# Substitutions in a minibinder against a Crp/Fnr family regulator

The target was a Crp/Fnr family transcriptional regulator from Betaproteobacteria.

Target sequence: MFIDSRSAFQDDPVSLDSGEWLFEAGGMGSVWQLVKGALRLDRNDREGQRFMQIVLPGDLMGLELLAAYPYAYSARAIVPCEARRRPLSGEAERRLALMEGLVQQQRRGQDLVALRTGTAQDRLKHLLLLLAPDDTPWAGEGATCALPTIKDMAAIIDTAPETVSRIFANLKRTQILDTRQRQSASFSLSRLREAEWPSGMTRSDGPQRLAGVTVE

Starting binder sequence: MSRVERYRALKAIKREHDLSENEYEAIQRMEDALDAGDVEGARRVMEREVDGFLDPEARRRLRAIFAR

This is the structural model for those sequences.
Amino acid sequence: MFIDSRSAFQDDPVSLDSGEWLFEAGGMGSVWQLVKGALRLDRNDREGQRFMQIVLPGDLMGLELLAAYPYAYSARAIVPCEARRRPLSGEAERRLALMEGLVQQQRRGQDLVALRTGTAQDRLKHLLLLLAPDDTPWAGEGATCALPTIKDMAAIIDTAPETVSRIFANLKRTQILDTRQRQSASFSLSRLREAEWPSGMTRSDGPQRLAGVTVE
Amino acid sequence: MSRVERYRALKAIKREHDLSENEYEAIQRMEDALDAGDVEGARRVMEREVDGFLDPEARRRLRAIFAR
């Protein structure tokens, strides 16, 4: 029986354990979209892997392939992930993906600033909020999310692993976090928000609405 | 193996392995016991925690540090 070329296997999510690579800088491949989890994009330099950007569910990776460049960065899972190849067979689909990528880069650029400025506590809290699932209620109920290794968290927020460990000890002492499960944390988003935040960062990682334009 | 040598070996594991927060904290408890002069306390922490470490090489190194 002849069956049309099945894209189901090419469209099936690829699962990654924490620490596994989806692709490496300089390689060729597909444009990817993250379905679940989080990755880090790294540039390989003489001193090893340097964190450049976080990848969150919905984000595209490898759009530079559309301009005939190899992958600019390596992509490595920091928690268990699912990623899917994004089929870009037509010009309209490629144009839409590039526009999505532009908006994504603006949002990830704002996140990078938040992950790298302020106190280490503020930076870690921002990271934990980014790792929370998008469908997590903001009011009251706890979220459970997979946690990166302490080295990955320290690299993402640019601090020492010992500093991350001290912040976790404080958050556990105040019952904001529960890390008894291996490689995961449970936390209250509202209690995490109630901890001191720089005033501009707590609200900027949510969806941006264009509502409220008044016709004059 | 001296207390100082054990302490240095624990710090090397923290530096060289990709540890979860719980694994990192367990090693810090072993270090704290060594700082207090309590080698047997550090060994007991290791014995309780080592099987929870994901990396087999980290487990092997931890057991070697406190081998009798």

All structures and binding effects described here were predicted by computation, and none was measured.

## Round 1: E16D

E16D shortened a glutamate in binder helix 1 that only grazed target K151. The substitution was predicted to be advantageous and was carried forward. D16 remained marginal to the interface, while binder S20 gained a hydrogen bond to the backbone of target R182. The contacts of D16 itself did not explain the improvement.

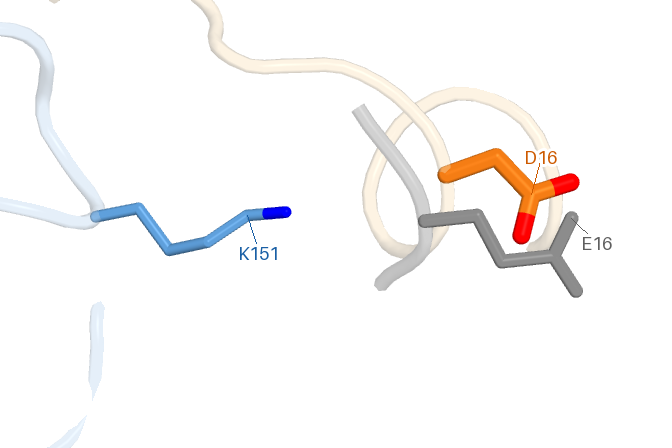
E16D beside target K151, with the old side chain in gray, the new one in orange and the target residue in blue. Dashes in these pictures mark polar contacts in a single prediction; the text goes by what most predictions agree on, which may be fewer bonds.

## Round 2: D18R

D18R reversed the charge of a binder loop residue that rested against target T149 and formed a salt bridge with target K151. Predicted binding was much weaker, and the parent was retained. The variant could not be placed reliably on the target. A long, positive side chain may have been repelled by K151 or crowded this site.

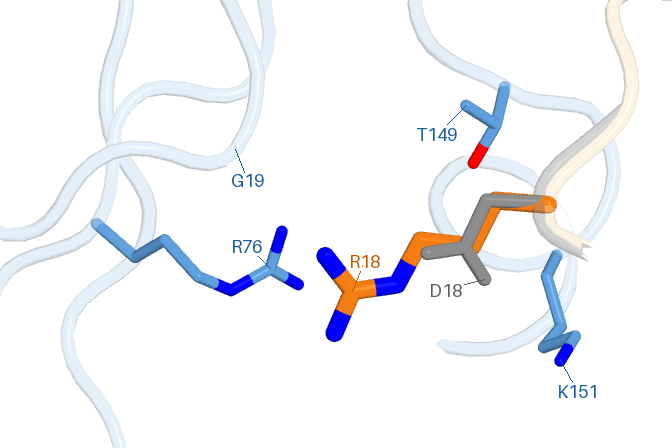
D18R overlaid on the parent's pose, with target G19, R76, T149 and K151.

## Round 3: E21L

In binder helix 2, E21L replaced a glutamate that contacted target F168, paired with target K172 and hydrogen-bonded to target T179. Computed binding went up, making this variant the parent. L21 lay against target L147, F168 and T179. Nonpolar packing apparently outweighed the loss of the glutamate's polar interactions, the hydrogen bond from binder S20, and the contact of binder Y24 with target E162.

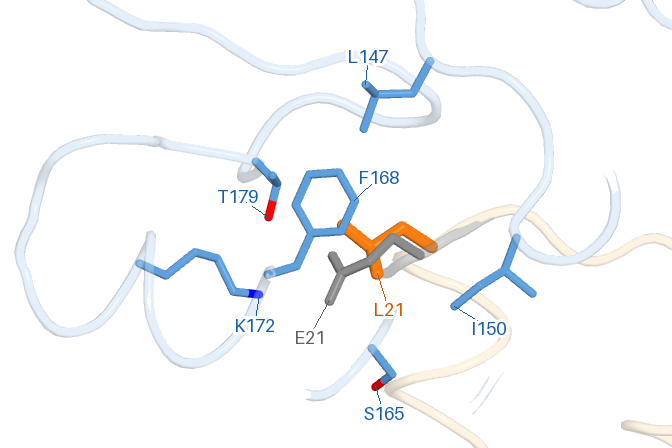
E21L among target L147, I150, F168, K172 and T179.

## Round 4: Q28E

Q28E converted an amide in binder helix 2, hydrogen-bonded to target S165, into a carboxylate. The variant scored above the parent and replaced it. E28 kept the same partner, so the gain may have arisen because a charged oxygen accepts a hydrogen bond from serine more readily than a neutral one.

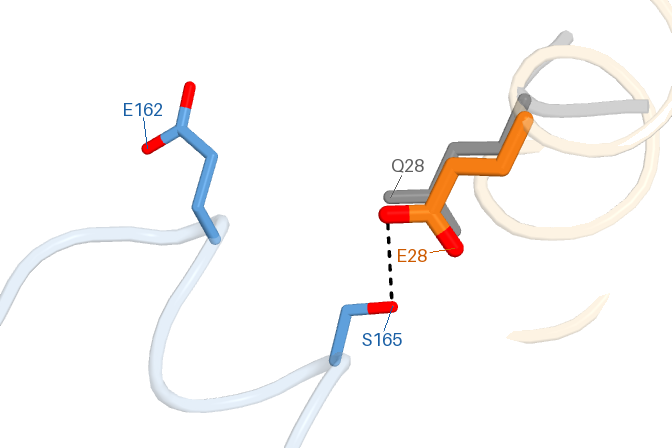
Q28E with target E162 and S165.

## Round 5: L21Q

L21Q put a polar side chain in place of the binder leucine, which in the current parent touched target L147, I150, F168 and T179. This was predicted to be severely damaging, and leucine stayed. Q21 contacted I150 and F168 and hydrogen-bonded to T179 but lost L147, while binder L54 picked up a contact with target Q183. Like the original glutamate, the amide probably suited this largely hydrophobic patch poorly.

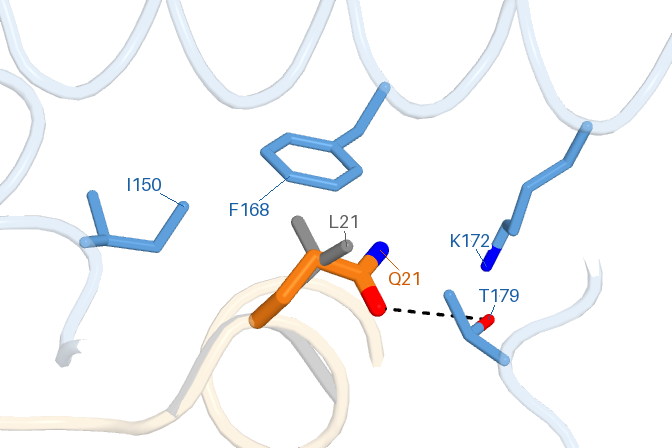
L21Q with target I150, F168, K172 and T179, the parent superimposed on the variant's pose.

## Round 6: N22Q

N22Q lengthened a residue in binder helix 2 that hydrogen-bonded to the backbones of target T179 and Q181 and to the T179 side chain. Computed binding was essentially unchanged, and the substitution was not adopted in this round. Q22 leaned on target R182 and bonded instead to the backbones of target Q183 and S184, apparently an even exchange.

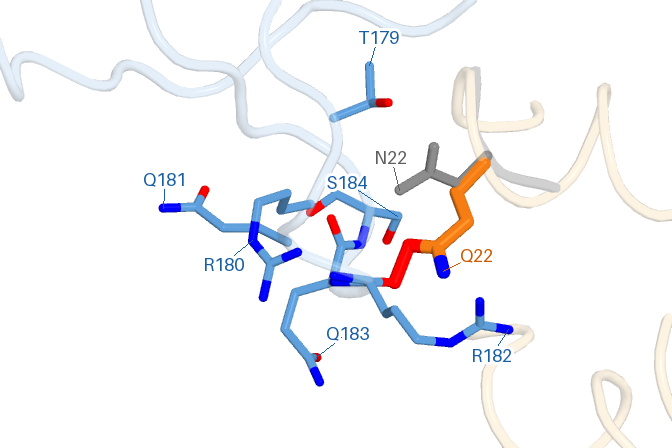
N22Q alongside target residues T179 through S184.

## Round 7: E23P

E23P introduced proline into binder helix 2, where the glutamate had made only glancing contact with target R182. It was predicted to diminish binding and was set aside. P23 had no persistent contact with the target. Because proline restricts the backbone and lacks an amide hydrogen, it may have disturbed the helix that presented the neighboring interface residues.

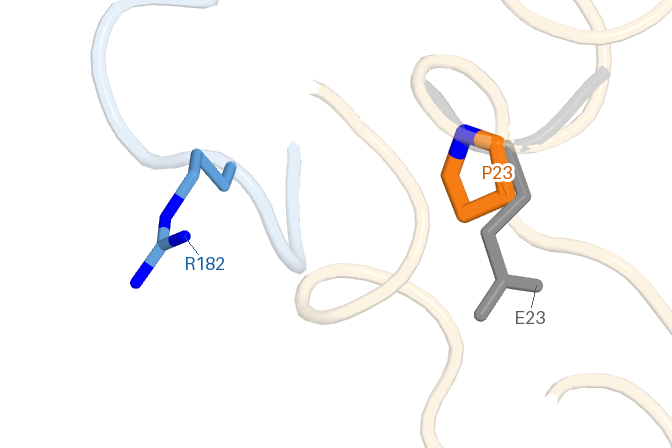
E23P near target R182.

## Round 8: E25K+G52Y

E25K+G52Y altered binder helices 2 and 3 together. E25 had formed a salt bridge with target K172, and the G52 backbone had hydrogen-bonded to target R182. The variant scored far below the parent, which was kept. No dependable model of the complex emerged. Repulsion between binder K25 and target K172 was a plausible cause, but this round could not separate the two substitutions.

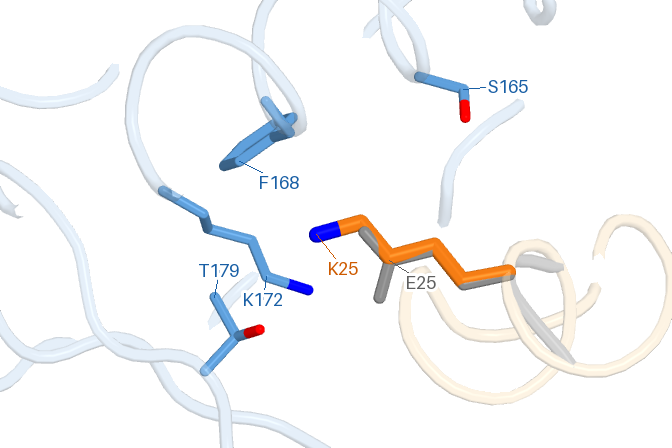
E25K overlaid on the parent's pose, with target S165, F168, K172 and T179.

## Round 9: D18G+N22S

D18G+N22S trimmed two binder side chains: D18, which engaged target T149 and K151, and N22, which hydrogen-bonded to target T179 and Q181. The pair was predicted to be tolerated, with no clear gain, so the parent stood. G18 only brushed T149 and K151, S22 scarcely reached target R182, and binder H17 lost its backbone hydrogen bond to K151. These losses left the neutral outcome unexplained, but it suggested that D18R had suffered more from adding arginine than from removing the salt bridge.

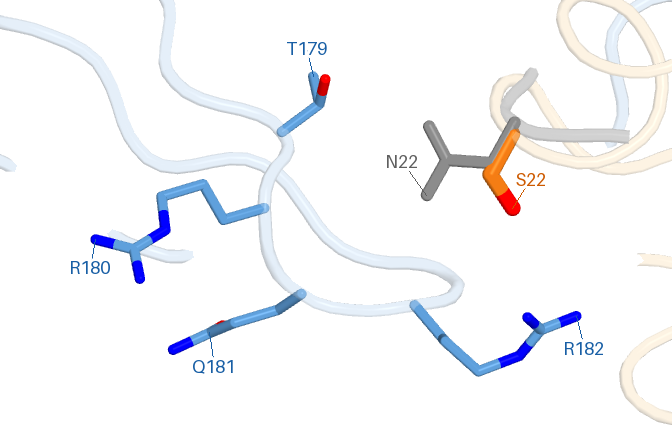
N22S with target T179, R180, Q181 and R182.

## Round 10: H17G

H17G removed the side chain of a binder loop residue whose backbone hydrogen-bonded to target K151. Predicted binding stayed about level, and histidine was retained. G17 preserved that bond, binder D16 gained a backbone bond to K151, and binder D18 lost its packing against target T149. The imidazole probably mattered little to an interaction made through the main chain.

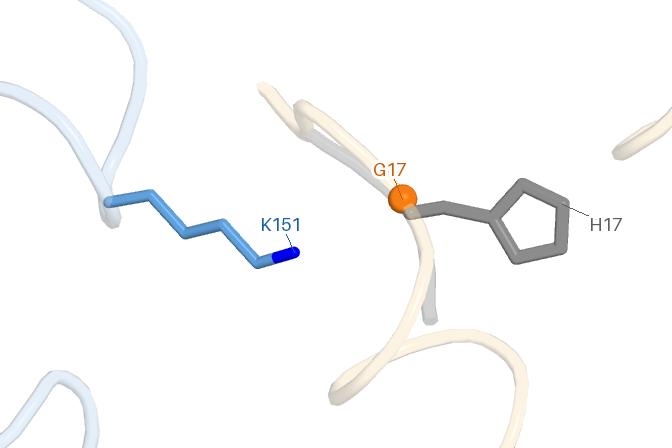
H17G next to target K151.

## Round 11: L21W

L21W placed a large aromatic ring where the binder leucine nestled among target L147, I150, F168 and T179. Computed binding went down, leaving the parent in place. W21 still contacted F168 and T179 but no longer L147 or I150. Hydrophobicity alone thus seemed insufficient, with the rigid indole fitting less well than the smaller, branched leucine.

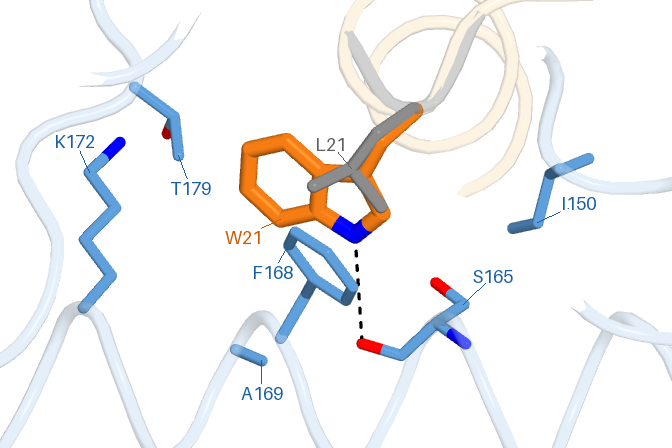
L21W with target I150, F168, A169, K172 and T179, the parent superimposed on the variant's pose.

## Round 12: R15E+L21S

R15E+L21S changed binder R15, in helix 1, whose backbone hydrogen-bonded to target K151, together with the leucine covering target L147, I150, F168 and T179. The combination was predicted to diminish binding sharply and was discarded. Its position on the target was too uncertain to assign contacts. Loss of nonpolar packing would fit the other results at position 21, although the charge reversal at position 15 may also have contributed.

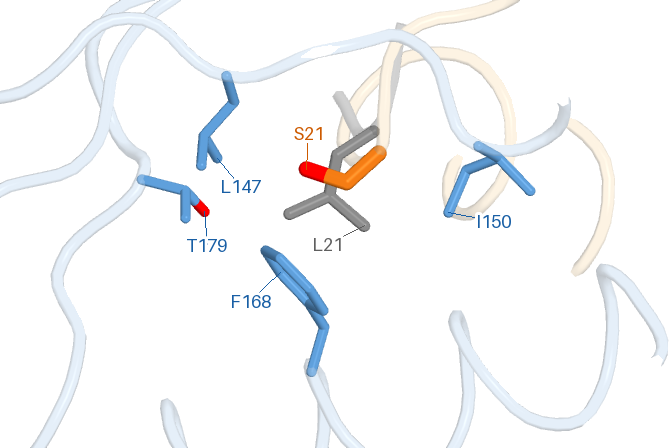
L21S among target L147, I150, F168 and T179.

## Round 13: N22Q+G52Y

N22Q+G52Y combined two previously sampled substitutions. In the parent, binder N22 hydrogen-bonded to target T179 and Q181, and the backbone of binder G52 to target R182. Predicted binding was stronger, and both substitutions were carried forward. Q22 bonded to the backbones of target T179, Q181, Q183 and S184, and both Q22 and Y52 lay against R182.

Since N22Q alone had been neutral, the gain appeared to require the tyrosine, either by itself or in cooperation with Q22. Its ring may have steadied the arginine and the surrounding target loop. The result also pointed to E25K as the likelier liability in round 8.

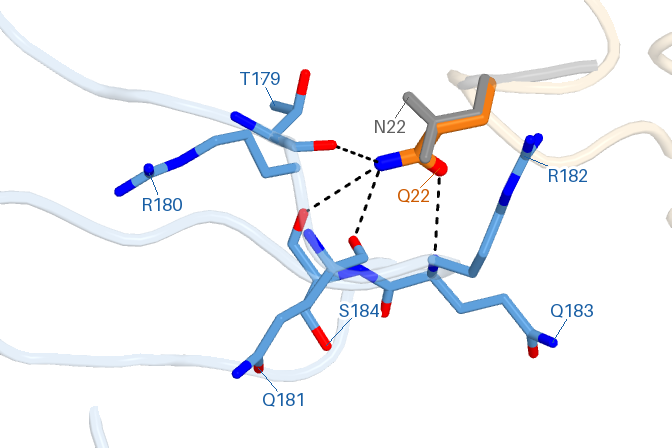
N22Q with the target segment from T179 to S184.

## Round 14: Q22Y+Y52M

Q22Y+Y52M replaced both binder residues resting against target R182, including the glutamine that bonded to the target backbone between T179 and S184. The variant scored below the parent and was dropped. Y22 and M52 both contacted R182, and M52 added a backbone hydrogen bond to it, but the glutamine's network was gone. Salt bridges from binder D18 to target K151 and from binder E49 to R182 also disappeared. These polar losses may have contributed, though neither substitution was tested alone.

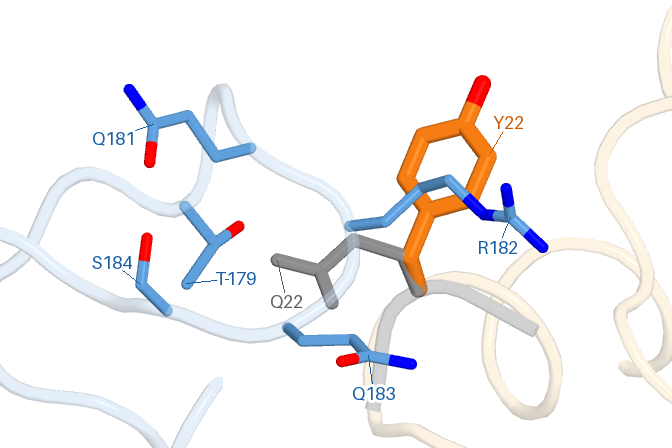
Q22Y with target T179, Q181, R182, Q183 and S184.

## Round 15: E28H

E28H exchanged the binder carboxylate that hydrogen-bonded to target S165 for an imidazole. The substitution was predicted to be damaging, and the parent was kept. H28 lost that bond and only skimmed target E162, which gained a salt bridge with binder K14 and a hydrogen bond with binder Y24. These additions apparently did not compensate, consistent with a preference for a good acceptor facing S165.

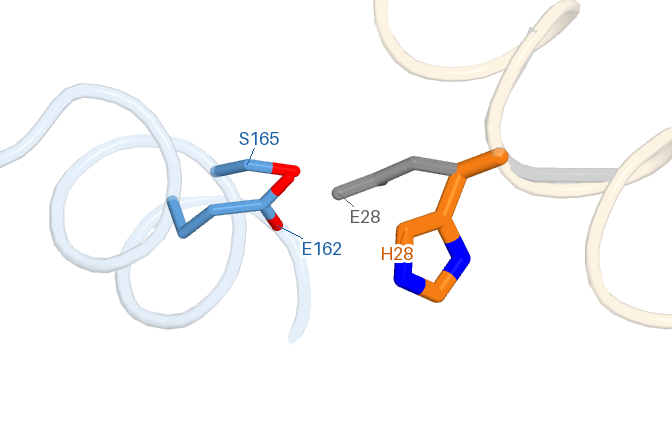
E28H with target E162 and S165.

## Resulting design and target preferences

The best design carried E16D+E21L+N22Q+Q28E+G52Y. It scored far above the starting binder, and its interface was predicted with confidence.

Final binder sequence: MSRVERYRALKAIKRDHDLSLQEYEAIERMEDALDAGDVEGARRVMEREVDYFLDPEARRRLRAIFAR

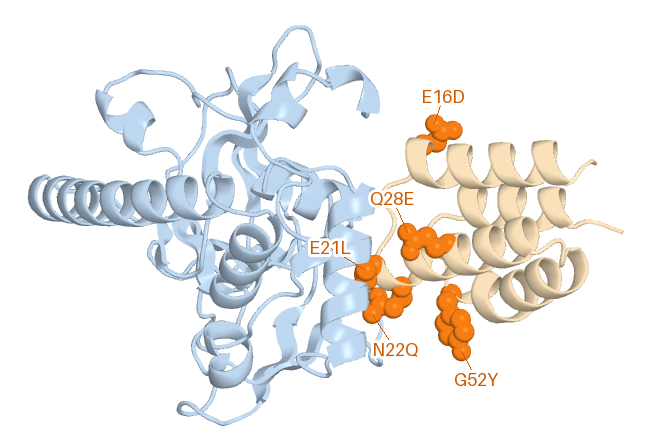
The final complex, with the target in pale blue, the binder in pale orange and side chains that differ from the start as orange spheres.

The predictions favored a medium-sized aliphatic anchor at binder position 21, where leucine covered target L147, I150, F168 and T179. They also favored a carboxylate at position 28 facing target S165, and glutamine at 22 paired with tyrosine at 52 to engage the target loop around R182. Binder Y24 packed against target I150, P161 and S165, and binder E49 paired with R182, although neither was varied. Binder R15, H17 and L19 held target I150 and K151 through backbone hydrogen bonds, and the side chains at binder positions 17 and 18 appeared dispensable. Aspartate was preferred to glutamate at 16, for no evident structural reason.

The predictions disfavored polar or oversized residues at binder position 21, proline at 23, histidine at 28, and tyrosine at 22 combined with methionine at 52. They also argued against placing positive charge opposite the target's lysines, at position 18 near K151 and probably at position 25 near K172.